A binder for this site on an AraC family transcriptional regulator from Bacteroidaceae has to cover a chemically mixed surface. Nonpolar side chains from helices and strands lie among acidic and basic groups and exposed backbone, and polar atoms that lose their water on binding need new partners. The starting design, a 63-residue minibinder, meets this surface with its second and third helices. Every structure and every effect on binding described here comes from computational prediction rather than measurement.

The target sequence is: MIETLPSGIRLKNLIQSQHTEILSREKNNDKFLHLYDIGAYWVAFERSACRLNGLFSKSELTLFRVPDCVEYVVMASVPADEAEVCLSEFIILHDGIYRKVRSEHSLPTGDYRHWHEMAVRSVLL

The starting binder is: MSIVEKFREAAGQAKNNEELKKALVKYYKKVEKAGIDVKKRMIELLGIYMNQYEILRRKKLAQ

Modelled complex:
């Protein structure tokens, strides 16, 4: 590794350049865990954040807003070394920082909407 | 000093993840109240948060 940007800079660049595509992947996401490697951490958003949080109970939940979304976007982050150990064998697509894992569990919309509401409330407390 | 720079200072003073996250939420509320470039500023705050979160984690692991 010759040179790397800090994780926060990578995260800002990811969100600013790809928020529309990120959210598009999460719309009606019944089957996948969409992950983004930002250096020290892998991050996931919305339905994928819910799935990642279910896999890693100590994952960190945060919020932000983007132009195309009225609600807060929920993000989950896990240290990259922990995510690599647990998930690397299950990656079905690897494209730059993006990794795709097939989810074994459905996530009904009602359960996800409840989780999202509780996650937002919890962070803003 | 701008809201973003005030947060950068507060984040640097946070001793643990709980304090850091409380500071992030406090400054999110300040950004929303100010009403200027809210979404862009939240993303800037989130980036600062993530950098400091990594620093605090590395300190913990080094102990």
């Amino acid at each position: 590794m010759i040179e790397t940007l800090p994780s926060g800079i990578r995260l800002k660049n990811l969100i600013q350049s790809q928020h529309t595509e990120i959210l598009s992947r999460e719309k009606n996401n019944d089957k996948f865990l969409h992950l983004y490697d930002i250096g020290a951490y892998w991050v996931a958003f919305e339905r994928s954040a819910c799935r990642l949080n279910g896999l890693f109970s100590k994952s960190e939940l945060t919020l932000f807003r983007v132009p195309d979304c009225v609600e807060y976007v929920v993000m989950a982050s896990v240290p990259a070394d922990e995510a690599e150990v647990c998930l690397s064998e299950f990656i079905i697509l690897h494209d730059g920082i993006y990794r795709k894992v097939r989810s074994e569990h459905s996530l009904p919309t009602g359960d996800y909407r409840h989780w999202h509401e509780m996650a937002v409330r919890s962070v803003l407390l | 000093m701008s809201i973003v720079e005030k947060f950068r200072e507060a984040a640097g003073q946070a001793k643990n993840n709980e304090e850091l996250k409380k500071a992030l939420v406090k400054y999110y509320k300040k950004v929303e109240k100010a009403g200027i470039d809210v979404k862009k500023r939240m993303i800037e705050l989130l980036g600062i948060y993530m950098n400091q979160y990594e620093i605090l984690r590395r300190k913990k692991l080094a102990q």

The first variant is Y28→L + M42→W + E54→W. Binder Y28 hydrogen-bonds to the backbone of target L63, M42 lies against target R65 and Y72, and E54 against target A40 and Y41. With these edits in place, predicted binding falls sharply. W42 takes over the bond to L63 and W54 reaches target S77, V78 and P79, but L28 makes no lasting contact, and binder K21 loses its salt bridge to target E60. The added aromatic surface apparently cannot repay the disturbance along helix 2.

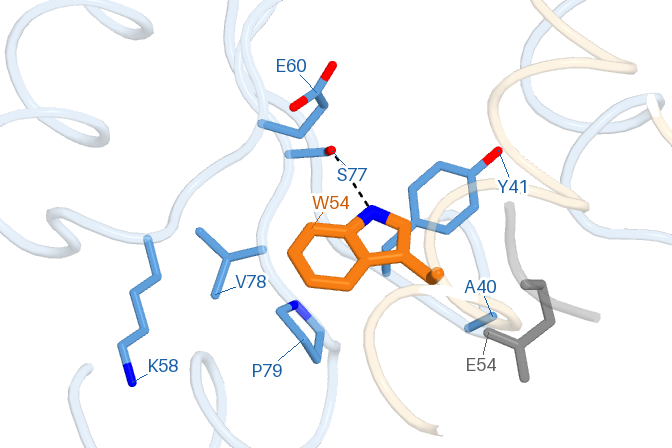
E54→W near target Y41, S77 and P79, with the old side chain gray, the new one orange and target residues blue. In every panel, a dashed line is a polar contact in that particular model; the text follows the consensus of the predictions, so the two can differ.

In M50→H + E54→G + R57→M, all the edits fall near target Y41, which each original residue touches; M50 also covers target S7, G8 and L11, and R57 meets target P79. For this variant, predicted affinity relative to the running best drops steeply. H50 contacts target L11 and M75, G54 offers Y41 only a backbone hydrogen bond, and M57 disengages. Uncovering the Y41 ring is a plausible cause, as is glycine's tendency to loosen a helix.

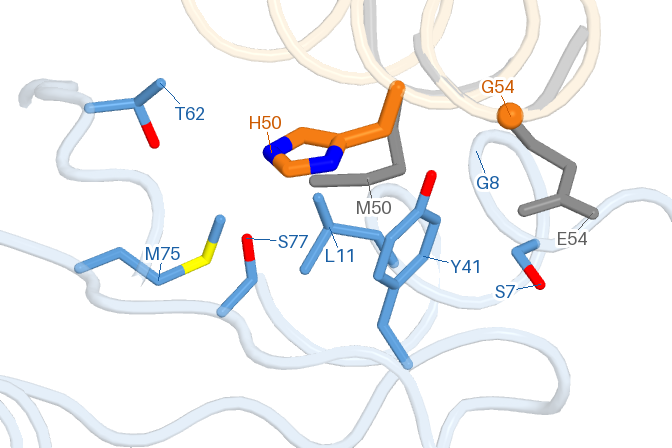
M50→H and E54→G with target S7, G8, L11, Y41 and M75.

The next variant is K21→R + Y53→F + R57→P. Binder K21 pairs with target E60 and bonds to the backbone of target L61, while Y53 rests against Y41 and E60, and R57 against Y41 and P79. These edits leave the modelled hold on the target much looser, with no reliable placement of the binder. Proline lacks the amide hydrogen that a helix needs and is a natural suspect, although its effect is not isolated.

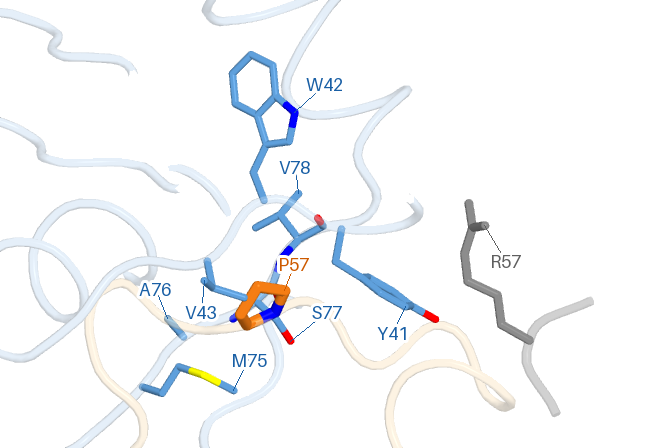
R57→P laid onto the earlier pose, near target Y41, M75 and S77.

K21→R alone changes the lysine that engages target E60, L61 and V123. When it is introduced into the running best, predicted binding is weakened. The arginine only grazes target V123 and L125, and both the salt bridge and the backbone bond disappear. In this setting, keeping the charge seems insufficient, since the larger group does not settle where the lysine did.

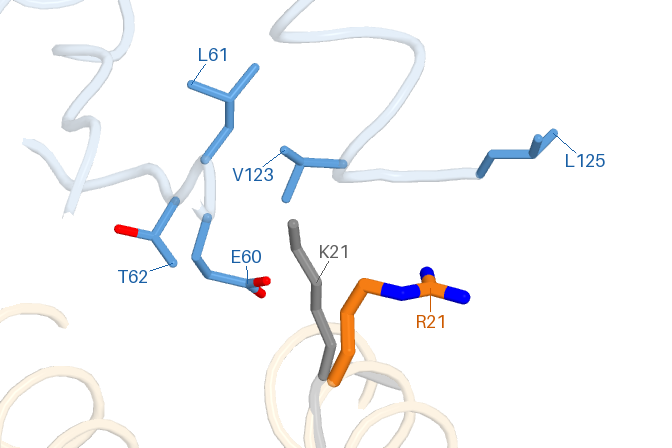
K21→R beside target E60, L61, V123 and L125.

Y49→S shortens a helix 3 residue that hydrogen-bonds to target E60 and lies on target T62. With serine in place, predicted binding falls steeply, and the complex can no longer be modelled with confidence. Serine retains a hydroxyl, but probably cannot reach E60 or cover the strand as the tyrosine does.

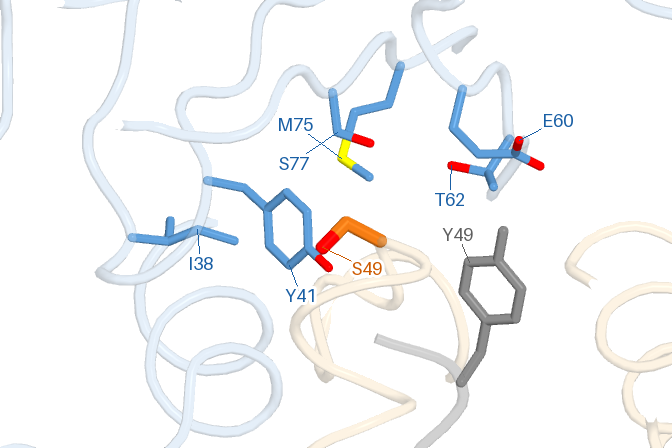
Y49→S laid onto the earlier pose, with target Y41, E60 and T62.

G47→S adds a side chain where the binder only brushes target G8. For this variant, predicted affinity rises, and it becomes the running best. S47 hydrogen-bonds to the backbone of G8 and sits against G8 and target K12, while binder E44 gains a salt bridge to K12 and binder L46 extends to target T62 and M75. A target glycine leaves its backbone accessible, and a small polar side chain appears to exploit that opening and seat helix 3 more closely.

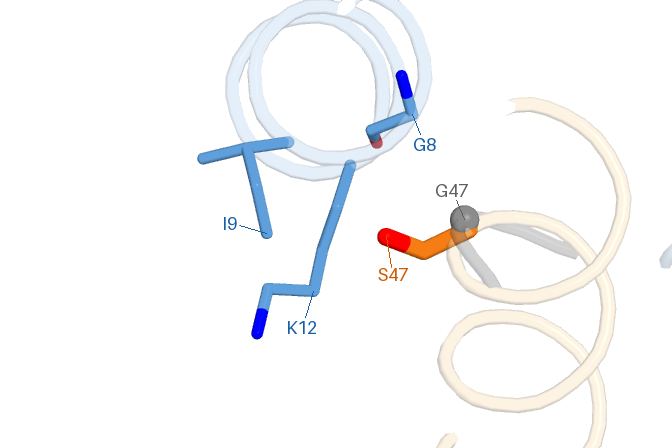
G47→S facing target G8, I9 and K12.

On this serine-bearing design comes K21→R + M42→L + Y53→K. The old residues contact target E60 and L61, R65 and Y72, and Y41 and E60, respectively. The combination leaves the predicted hold tighter, and all three edits are carried forward. K53 stays against Y41 while adding a salt bridge to E60 and a hydrogen bond to target S77, and L42 meets target F64 and R65. R21 now keeps the links to E60 and L61 that it lost when tried alone, so its fit evidently depends on its surroundings. Better charge pairing and nonpolar packing may both contribute, but no edit can be credited separately.

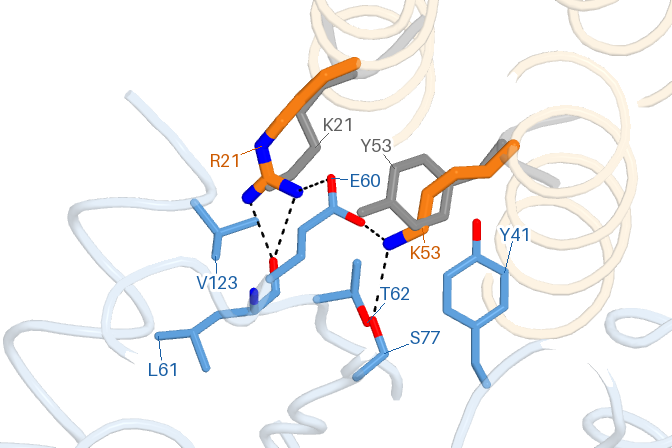
K21→R and Y53→K around target Y41, E60, L61 and S77.

K39→W + E44→R + E54→I alters sites spread along helix 3. K39 lies along the target's R65–P67 loop, E44 pairs with target K12, and E54 now hydrogen-bonds to target S7 and touches A40. When these edits enter the running best, predicted binding is greatly weakened. The binder adopts a different pose, with W39 near target L11 and Y41, I54 on the loop, and R44 without a stable partner. Nonpolar groups at both ends may encourage this rearrangement, and R44 would face a like charge in the old pose.

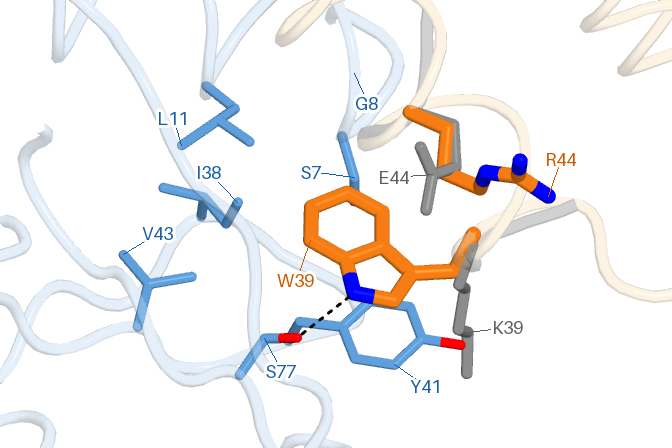
K39→W and E44→R, with the old binder laid onto the new pose, near target S7, L11, Y41 and S77.

In L42→F + Y49→N + R57→F, the outgoing leucine contacts target F64 and R65, the tyrosine E60 and T62, and the arginine P79, along with salt bridges it now makes to target D81 and E82. With these edits in place, computed binding falls sharply and no dependable pose emerges. Losing Y49 could suffice, given the serine result, and phenylalanine cannot replace the ionic contacts of R57.

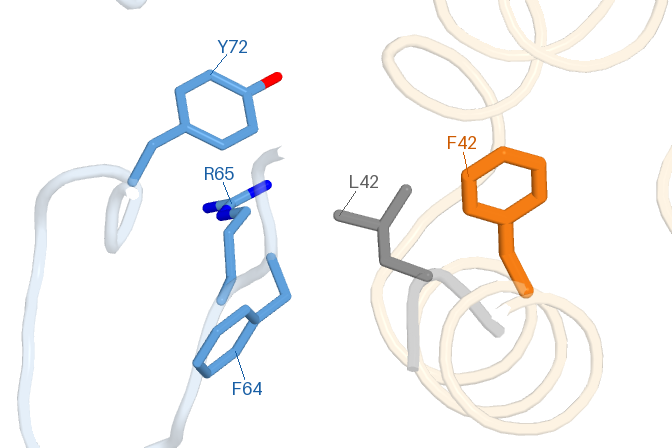
L42→F laid onto the earlier pose, beside target F64, R65 and Y72.

I43→L moves a branch point in a side chain touching target K12, I15 and F64. For this variant, predicted affinity stays about level, and isoleucine is retained. L43 keeps K12 and I15 and trades F64 for target Q16, suggesting that either aliphatic shape serves here.

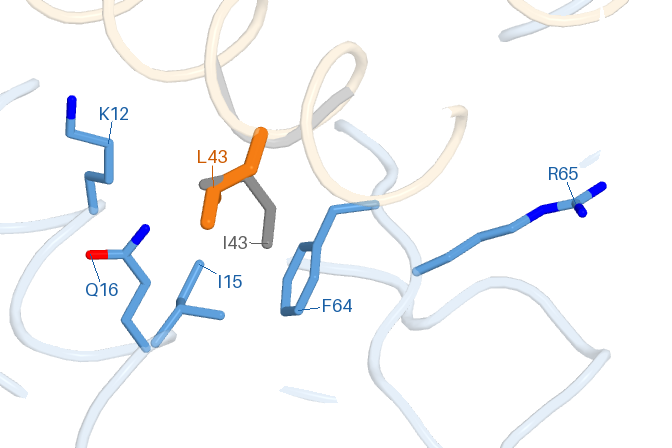
I43→L among target K12, I15, Q16 and F64.

E44→M + K53→Q + E54→W replaces the binder's partners for target K12, for E60 and S77, and for S7, respectively. This leaves the predicted hold far looser, and the binder's position becomes uncertain. Neutral side chains cannot form the salt bridges to K12 and E60, which may explain the loss, though the bulky tryptophan could also interfere.

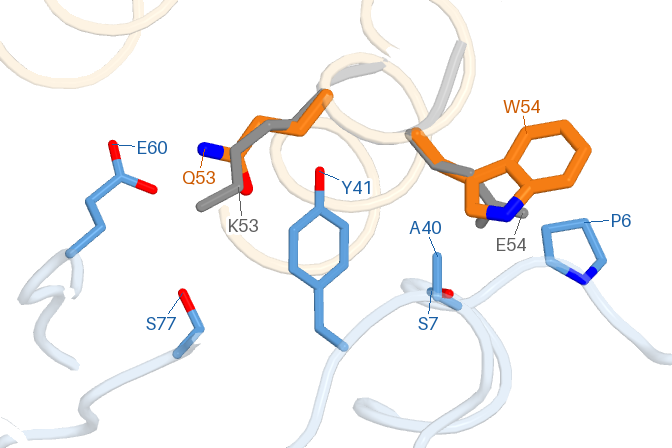
K53→Q and E54→W laid onto the earlier pose, near target S7, Y41, E60 and S77.

E44→D shortens the acid paired with target K12. When it is introduced, predicted binding is essentially unchanged, and E44 stays. Aspartate preserves the salt bridge, presumably because the flexible lysine accommodates either length.

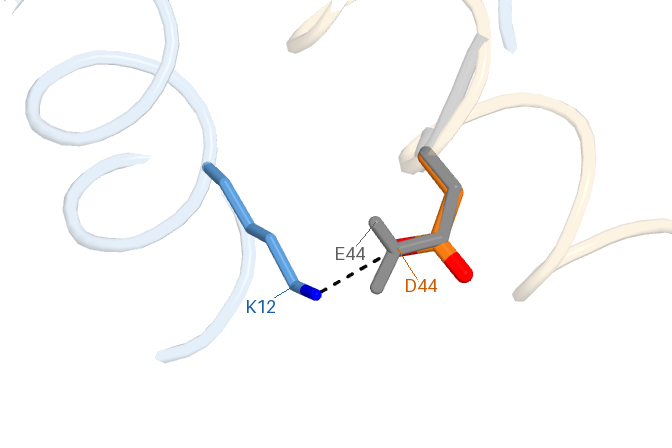
E44→D opposite target K12.

V38→Q + K53→F + R57→I changes a valine in marginal contact with target R65 and the basic residues that pair with target E60 and with D81 and E82. With these edits in place, predicted binding falls heavily, and no trustworthy complex is obtained. A likely reason is that nonpolar side chains now face those carboxylates without compensating their charge.

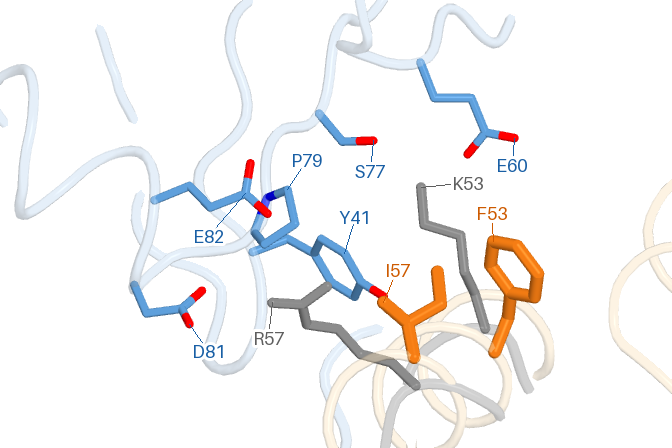
K53→F and R57→I laid onto the earlier pose, with target Y41, E60, D81 and E82.

In V25→A + K39→R + L46→F, binder V25 only skims target V123 and L124, K39 follows the R65–P67 loop, and L46 nestles among target L11, T62, F64 and M75. For this variant, predicted affinity drops sharply. A25 remains peripheral, R39 keeps the loop contacts, and F46 adds target I15. However, binder L42 loses F64, I43 loses I15, and Y28 loses V123. The larger ring may displace its neighbours, although the contacts do not fully explain so large a decline.

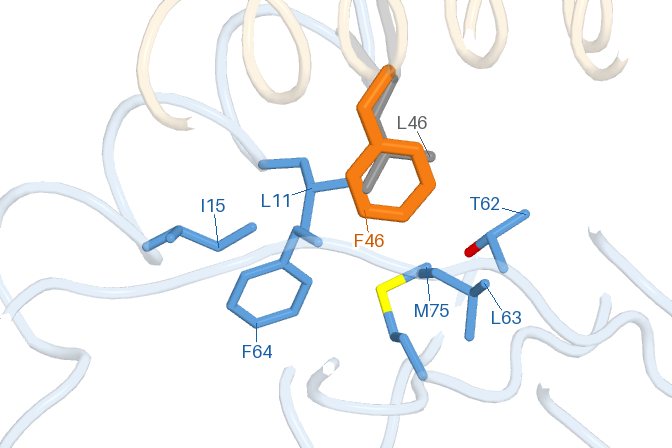
L46→F among target L11, I15, T62, F64 and M75.

Y49→M + K53→Y + E54→D replaces the tyrosine and lysine bonded to target E60 and the glutamate bonded to target S7. It leaves the modelled hold much looser. M49 touches only T62, Y53 gives E60 a hydrogen bond in place of a salt bridge, and D54 keeps only A40. Binder R21 also loses its backbone bond to L61, so erosion of the network around E60 is the likeliest explanation.

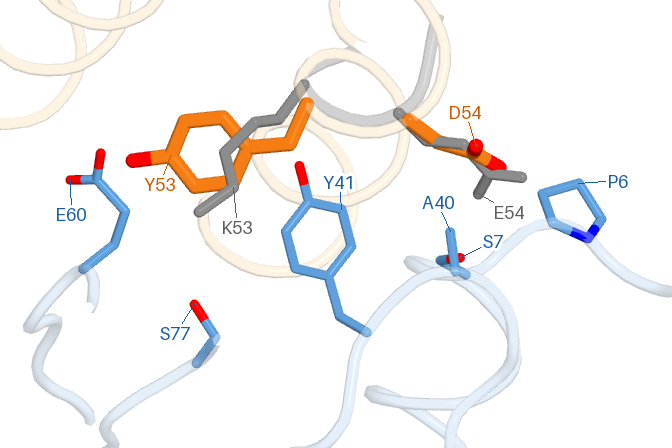
K53→Y and E54→D near target S7, A40, Y41 and E60.

E54→A trims the side chain that hydrogen-bonds to target S7 and touches A40. When it is introduced into the running best, predicted binding is left about the same, and the edit is not kept. Alanine makes only glancing contacts, while binder M50 gains target L11 and M75. The bonds to S7 thus seem dispensable, so their loss alone is unlikely to explain the earlier declines in variants that edited this position.

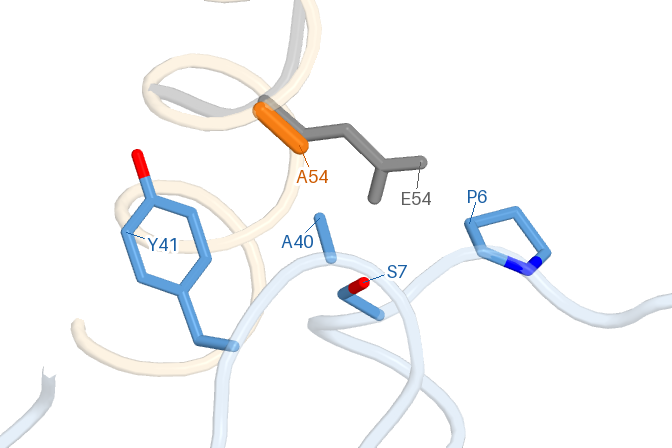
E54→A beside target S7, A40 and Y41.

The best design overall carries K21→R + M42→L + G47→S + Y53→K. It has a confidently modelled interface and is predicted to bind better than the starting design.

Its sequence is: MSIVEKFREAAGQAKNNEELRKALVKYYKKVEKAGIDVKKRLIELLSIYMNQKEILRRKKLAQ

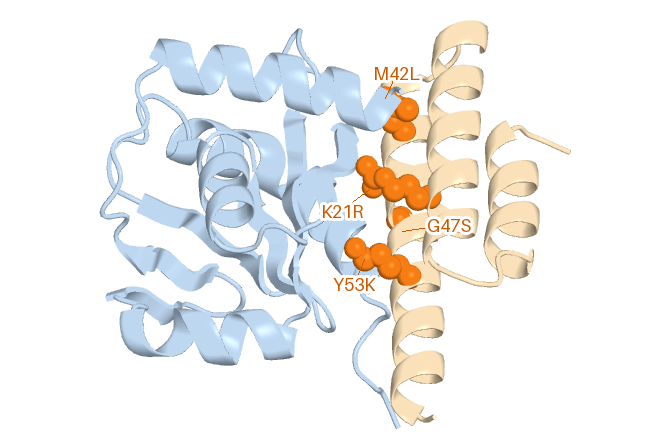
The final complex, with the target pale blue, the binder pale orange and the side chains that differ from the start as orange spheres.

The predictions favor a binder that surrounds target E60 with complementary groups: a tyrosine at 49, and basic residues at 21 and 53, with arginine at 21 supported only in the combination found here. They also favor a small hydrogen-bonding side chain at 47, against the backbone of target G8. Between these polar anchors, the preferred design places moderately sized nonpolar residues at 42, 43, 46 and 50, over target F64, I15, L11 and Y41. It retains Y28 against the L63 backbone, an acid at 44 for K12, and R57 near D81 and E82, although the evidence for needing these comes from combined edits. Position 43 tolerates leucine, 44 aspartate and 54 alanine. The clearest thing to avoid is shortening Y49; the combined variants also argue against removing paired charges, putting proline in helix 3, and adding aromatic bulk merely to gain contact.